Designing a minibinder against the ribonuclease P protein component of Caldilineae

The binder covers an exposed strand edge on the ribonuclease P protein component of Caldilineae, together with the arginine-rich helices and loops around it. Structures and outcomes here are computed, not measured, with each effect drawn from a comparison of predicted interfaces.

Target sequence: MLAVVRSRLQIVKRRYRIHSNERFQEVRRHGRSYVNHLLVLCALPNGLPYSRFGFVVNSRIGKAVQRNRIKRRMREMMRLQQNRIQPGWDIILIARQPIRSADYHEIEAACARLLGRAQLFQTSVAHAADKGEESKQEGVAESNVERNA

Starting binder, 66 residues: QQEFESEEDLLEVALEEFDKQFKLKKDDVVEVKIFKLPDGTFLVIVGFNGEYYYWNPETREFIKIQ

This is the structural model for those sequences.
Amino acid sequence: MLAVVRSRLQIVKRRYRIHSNERFQEVRRHGRSYVNHLLVLCALPNGLPYSRFGFVVNSRIGKAVQRNRIKRRMREMMRLQQNRIQPGWDIILIARQPIRSADYHEIEAACARLLGRAQLFQTSVAHAADKGEESKQEGVAESNVERNA
Amino acid sequence: QQEFESEEDLLEVALEEFDKQFKLKKDDVVEVKIFKLPDGTFLVIVGFNGEYYYWNPETREFIKIQ
Repeated sequence: MLAVVRSRLQIVKRRYRIHSNERFQEVRRHGRSYVNHLLVLCALPNGLPYSRFGFVVNSRIGKAVQRNRIKRRMREMMRLQQNRIQPGWDIILIARQPIRSADYHEIEAACARLLGRAQLFQTSVAHAADKGEESKQEGVAESNVERNA
Repeated sequence: QQEFESEEDLLEVALEEFDKQFKLKKDDVVEVKIFKLPDGTFLVIVGFNGEYYYWNPETREFIKIQ
């Protein structure tokens, strides 16, 4: 069954972005935070039927052009995983210094490990996945159904 | 936003020290909480392998929480 996903240049739609500094601080201070060598992931429930995303690149990471490039790569990486993430969470990714020399695959892997550790991957989609007709166990893979954007 | 970046800077120092002292690998994940205390200072707690630690920025020590 084919589901349409807008994935191309829609990095993260505006409704799926965290828009206020106050909410950023609330997620940072009251959410669950997980860290590896490239990223910090902070997550807090939001009570909405969808998740929202924020991306932070501190000024210590580099100059504005470099920071914008890193932020765009983080947004693109998250956009490609967005349909696998549980709804109802505000999620902030914060770049750490070593991300400056990381390639895209390394960033993607680091983010996936944090999402997994935070238990933010959607398991209910696995129940409807084309790989699992009846999901009776953890780890039933989400369908590779591609949503056209 | 400046206060947010200052908090991130403090967290990064603590994380760099934790990495060094605990010899973290690329695949390692730590859990972190940071609290702004009433006196304007910050409390940083790091969780790793089921243990939790306070960060003392003056002594640069992590004190295990029982």

The binder's first strand pairs with target Ser33 and Val35. Its first helix reaches target Arg28, Arg29, Arg60 and Arg96, and a loop lies against target His37, Arg113, Leu114 and Arg117. Each design is compared with the reference, the best binder so far.

E16L has no appreciable predicted effect. Glutamate and leucine at this helix position both only graze target Arg96, so little seems to be at stake. The starting binder remains the reference.

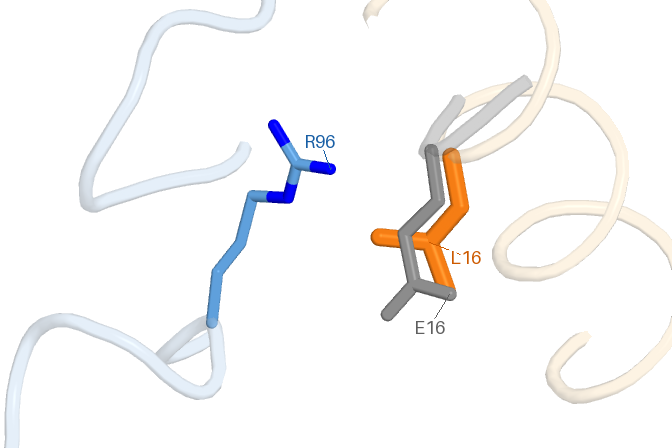
E16L near target Arg96, with the old side chain gray, the new one orange and target residues blue. Dashes in these pictures mark polar contacts in a single prediction; some don't hold up in repeat predictions, and the text doesn't count them.

V29I+I34M comes out ahead in the prediction and becomes the reference. In the loop, Ile29 keeps valine's packing against target Tyr34, Leu114 and Arg117 and adds Arg113, though a backbone hydrogen bond to Arg117 goes. Met34, on the strand, only brushes target Arg28 and Arg29. Fuller nonpolar packing at 29 is a plausible cause, but the two mutations are not separated.

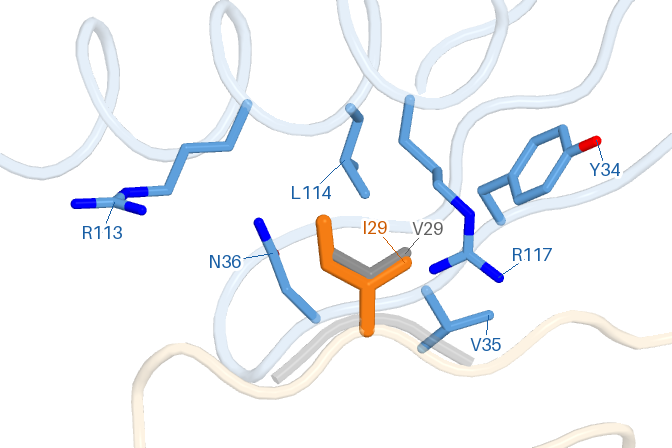
V29I among target Tyr34, Arg113, Leu114 and Arg117.

For V30Y the predicted effect is positive, and it is carried forward. Tyrosine preserves valine's backbone pairing and packing with target Val35. The differences lie elsewhere: binder Glu12 gains a hydrogen bond to target Gln97 and binder Asp19 a salt bridge to target Arg96, while binder Glu3 and Phe4 lose contacts. The larger ring may change how the helix settles.

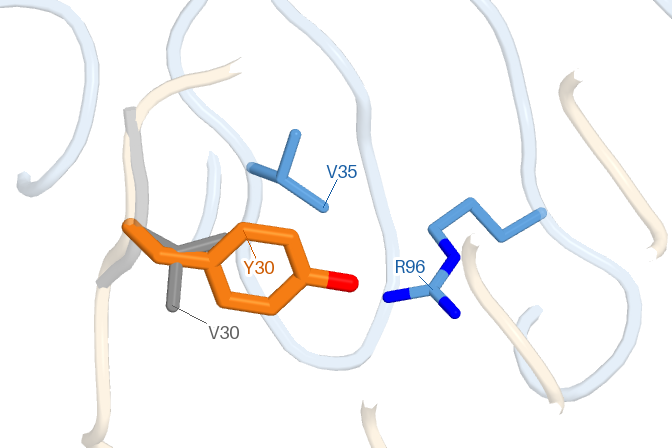
V30Y with target Val35 and Arg96.

L15K falls behind in the prediction and is dropped. Leu15, on the helix, packs against target Val35 and makes a backbone hydrogen bond to Arg96. Lysine reaches target Val35 and Val40, but that bond disappears and the binder shifts. A charged group probably suits these valines poorly, especially with an arginine nearby.

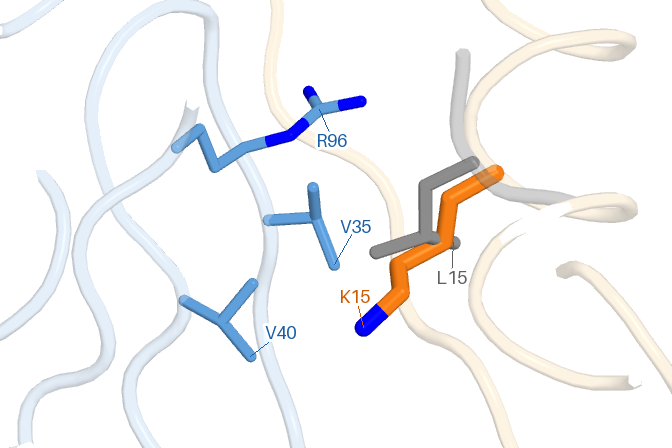
L15K with target Val35, Val40 and Arg96.

The predicted effect of E16W+D27E is strongly negative, so the reference stands. Helix residue Glu16 and loop residue Asp27 make only marginal contacts, the former with target Arg96 and Gln97, the latter with Arg113. The mutant has no reliable modelled pose. Tryptophan's bulk could be responsible, but neither mutation can be singled out.

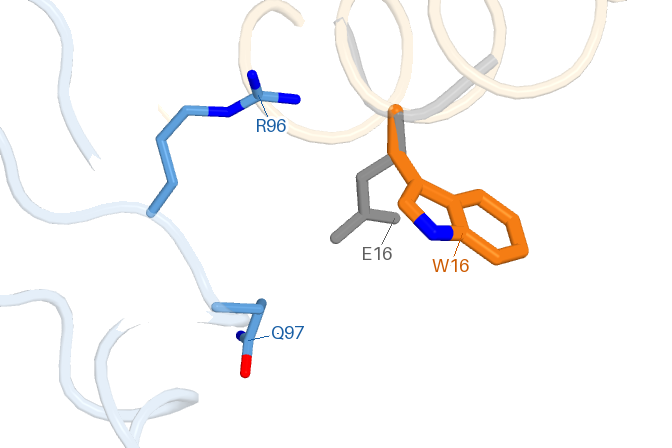
E16W, laid onto the earlier design's pose, near target Arg96 and Gln97.

V32L comes out level and is not kept. Both strand residues pair with the backbone of target Ser33 and pack against Ser33 and Val35. The extra carbon apparently fits without adding much.

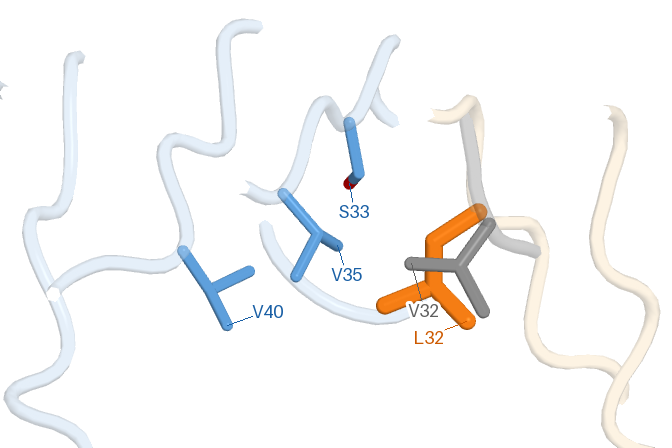
V32L beside target Ser33, Val35 and Val40.

E7S also leaves the prediction essentially unchanged, and the reference stays. Glu7, on the helix, forms salt bridges with target Arg28 and Arg29, whereas serine holds no lasting contact. Such ion pairs may contribute little when water competes for both partners.

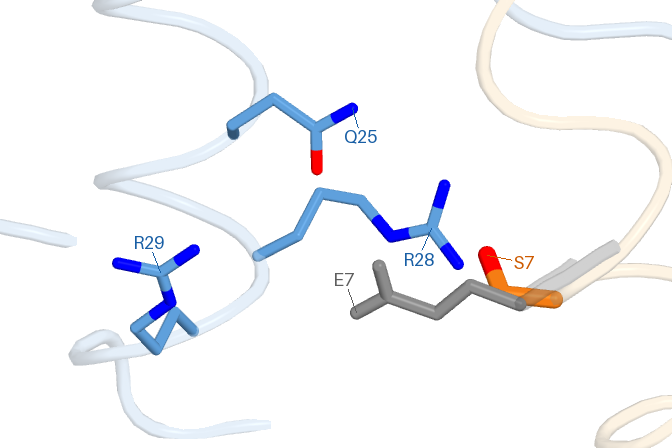
E7S near target Gln25, Arg28 and Arg29.

With K26P+K36P the predicted effect is neutral, and neither is adopted here. Pro26 rests against target His37 as the loop lysine does. On the strand, Pro36 replaces a positive charge near target Arg29 with a packing contact, yet removing that likely repulsion brings no net gain in this pairing.

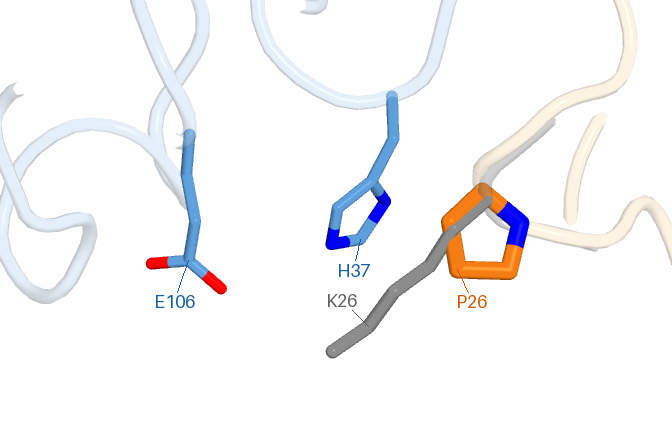
K26P with target His37 and Glu106.

E16A+I29E comes out behind and is set aside. Ala16 still only skims target Arg96. Glu29 forms salt bridges with target Arg113 and Arg117 but gives up isoleucine's packing on Arg113 and Leu114. Since leucine at 16 is tolerated, the likelier cause is position 29, where nonpolar contact seems more valuable than complementary charge.

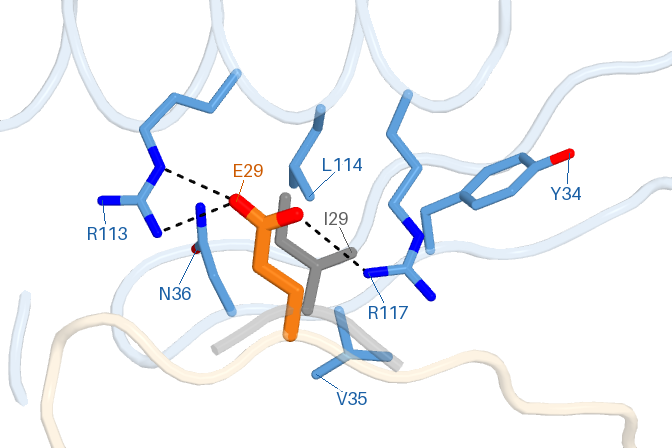
I29E among target Tyr34, Arg113, Leu114 and Arg117.

E8W makes no real predicted difference and is not retained. This helix position trades contact with target Arg28 for tryptophan packing against Val40, Asn58 and Ile94. Binder Glu12 meanwhile loses its bond to target Gln97, so gains and losses may cancel.

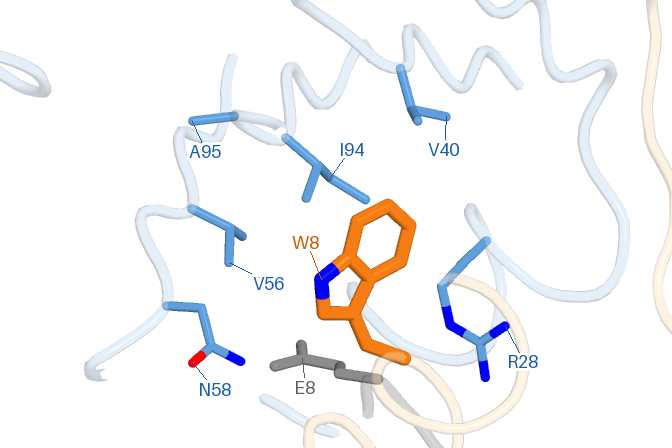
E8W with target Arg28, Val40, Asn58 and Ile94.

E3L+A14S+K36P has a positive predicted effect and becomes the reference. Helix positions 3 and 14 have no persistent target contact before or after. Pro36 again removes a like charge near target Arg29, and binder Phe42, on the second strand, now packs against that arginine. This may help, but K36P brings no gain alongside K26P, and the contacts do not establish which mutation matters.

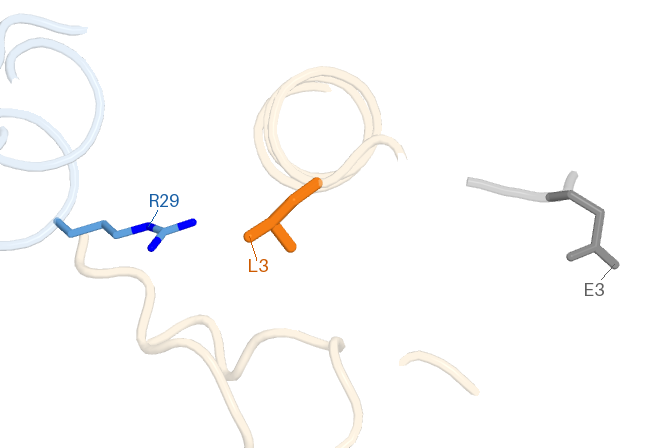
E3L near target Arg29, with the old binder laid onto the new pose.

L3A+F4N+D27T ties with the reference, which stays. Position 3 remains out of contact, and Asn4 hydrogen-bonds to target Gln25, which phenylalanine only grazes. Thr27 gives up the salt bridge that aspartate now makes with target Arg113, suggesting that this ion pair is dispensable or compensated.

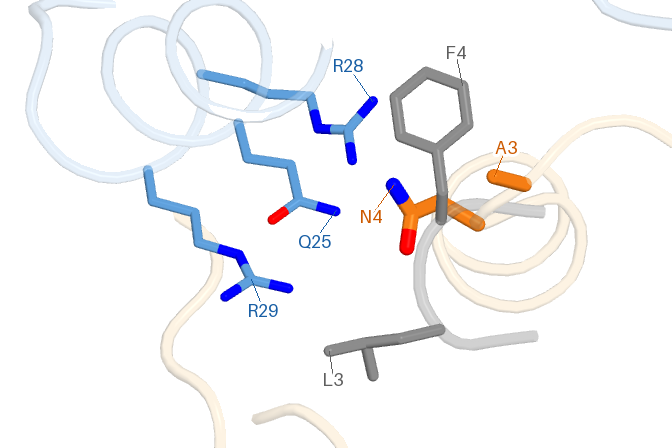
F4N and L3A near target Gln25, Arg28 and Arg29.

The prediction puts E12R+I29V+V32A behind, and it is discarded. Arg12 brings positive charge beside target Arg60 and loses glutamate's hydrogen bond to Gln97. Val29 regains the backbone bond to target Arg117 but no longer packs on Tyr34 or Arg113. Ala32 keeps the strand pairing but loses contact with target Val35. Repulsion and reduced packing could both contribute.

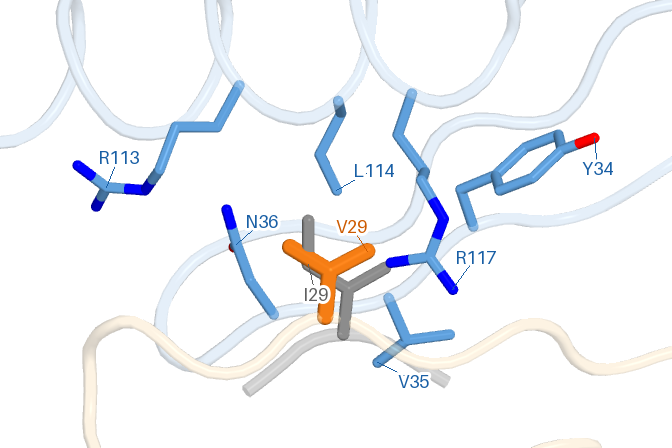
I29V among target Tyr34, Arg113, Leu114 and Arg117.

For L11Y+K26F the predicted effect is negative, and the reference holds. Leu11, on the helix, hardly meets target Ile94, while tyrosine packs on Val40 and hydrogen-bonds to Ser33. Phe26 keeps the contact with target His37. Binder Glu12 and Glu31, however, lose hydrogen bonds to target Gln97 and Tyr34, so the added bulk may disturb the fit nearby.

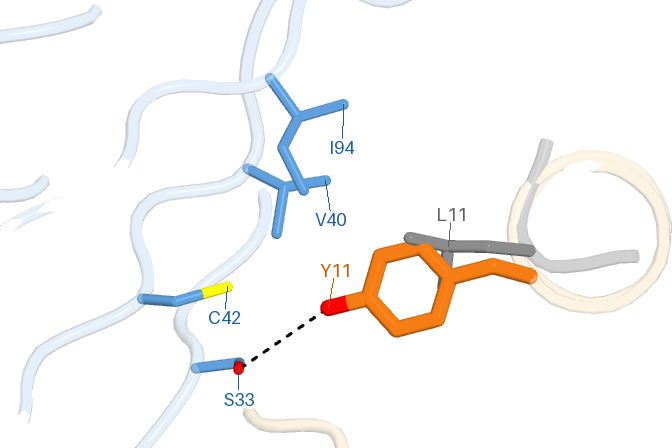
L11Y with target Ser33, Val40 and Ile94.

K33F comes out neither ahead nor behind and is left out. Phenylalanine cannot make this strand lysine's hydrogen bond to the backbone of target Gly31 and finds no stable contact instead. New salt bridges from binder Glu12 and Glu31 to target Arg60 and Arg32 may compensate.

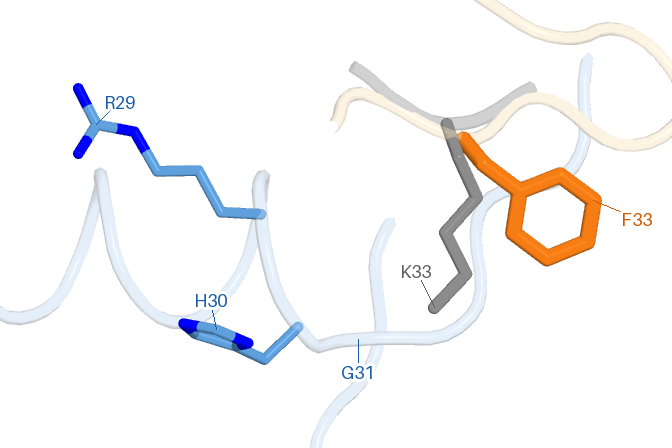
K33F near target Arg29, His30 and Gly31.

E12D+Y30P+F42M lands behind in the prediction and is not kept. Asp12 retains the bond to target Gln97 and forms a salt bridge with Arg60. Pro30 still pairs and packs with target Val35, but Met42 mostly loses phenylalanine's contact with Arg29, and binder Ile29 leaves target Leu114. Losing two aromatic rings may matter, as may proline's poor fit to strand geometry.

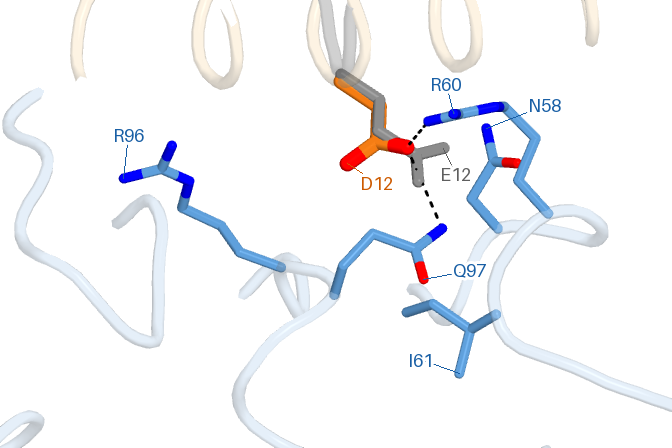
E12D with target Asn58, Arg60, Arg96 and Gln97.

The predicted effect of F42Y is negligible, and the reference is unchanged. Tyrosine hydrogen-bonds to target Arg29 where phenylalanine packs against it, and the two interactions appear to serve about equally.

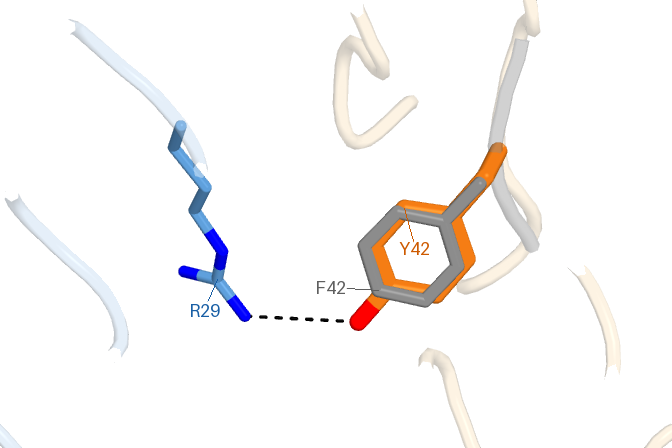
F42Y beside target Arg29.

L3Y+D9K+K26E comes out even and is not adopted. Unlike leucine, Tyr3 reaches the target, packing on Gln25 and Arg29 and hydrogen-bonding to the latter. On the same helix, Lys9 loses aspartate's hydrogen bond to target Asn58 and salt bridge to Arg60, but binder Glu12 takes over the bridge, perhaps cushioning the loss. Glu26 still lies against target His37.

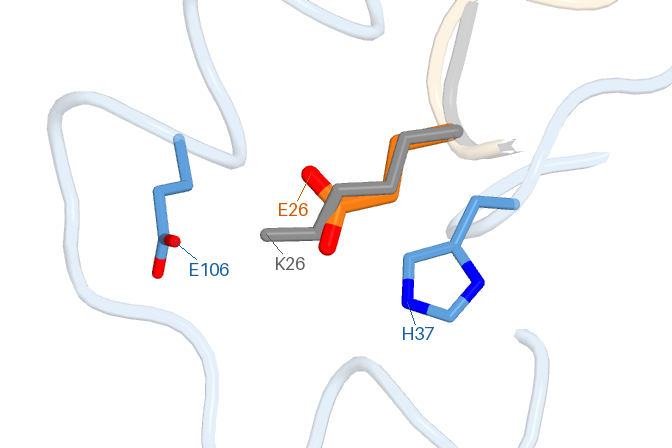
K26E with target His37 and Glu106.

The best design overall carries E3L+A14S+V29I+V30Y+I34M+K36P. It comes out far ahead of the start in the prediction, with a confidently modelled interface.

Final binder: QQLFESEEDLLEVSLEEFDKQFKLKKDDIYEVKMFPLPDGTFLVIVGFNGEYYYWNPETREFIKIQ

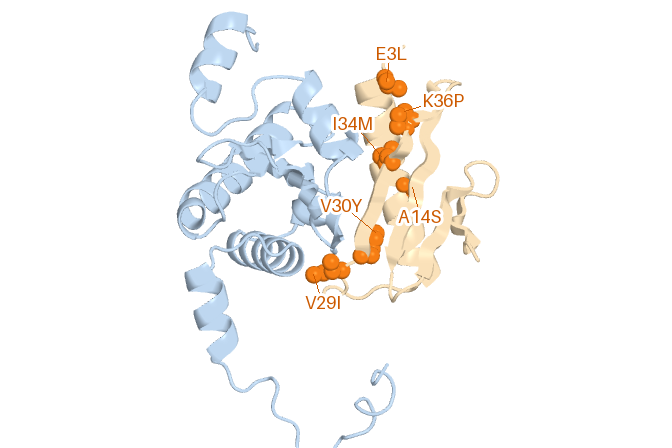
The final complex, with the target pale blue, the binder pale orange and side chains that differ from the start as orange spheres.

On this target, the predictions favor a binder strand whose positions 30 and 32 pair with target Val35 and Ser33, supported by nonpolar packing. Tyrosine is preferred to valine at 30, valine or leucine serves at 32, and leucine at 15 suits target Val35. Isoleucine at 29 fits the patch formed by target Tyr34, Arg113, Leu114 and Arg117. Around this core, the favored arrangement has glutamate at 12 near target Arg60 and Gln97, and phenylalanine or tyrosine at 42 against target Arg29. Positions 7, 26 and 33 appear more forgiving.

The predictions argue against lysine at 15 and, less certainly because these arrive with other mutations, against glutamate at 29, arginine at 12, smaller side chains at 29 and 32, proline at 30, and large rings at 11 or 16. Although the surface is rich in arginine, they give little support to adding salt bridges at the expense of packing.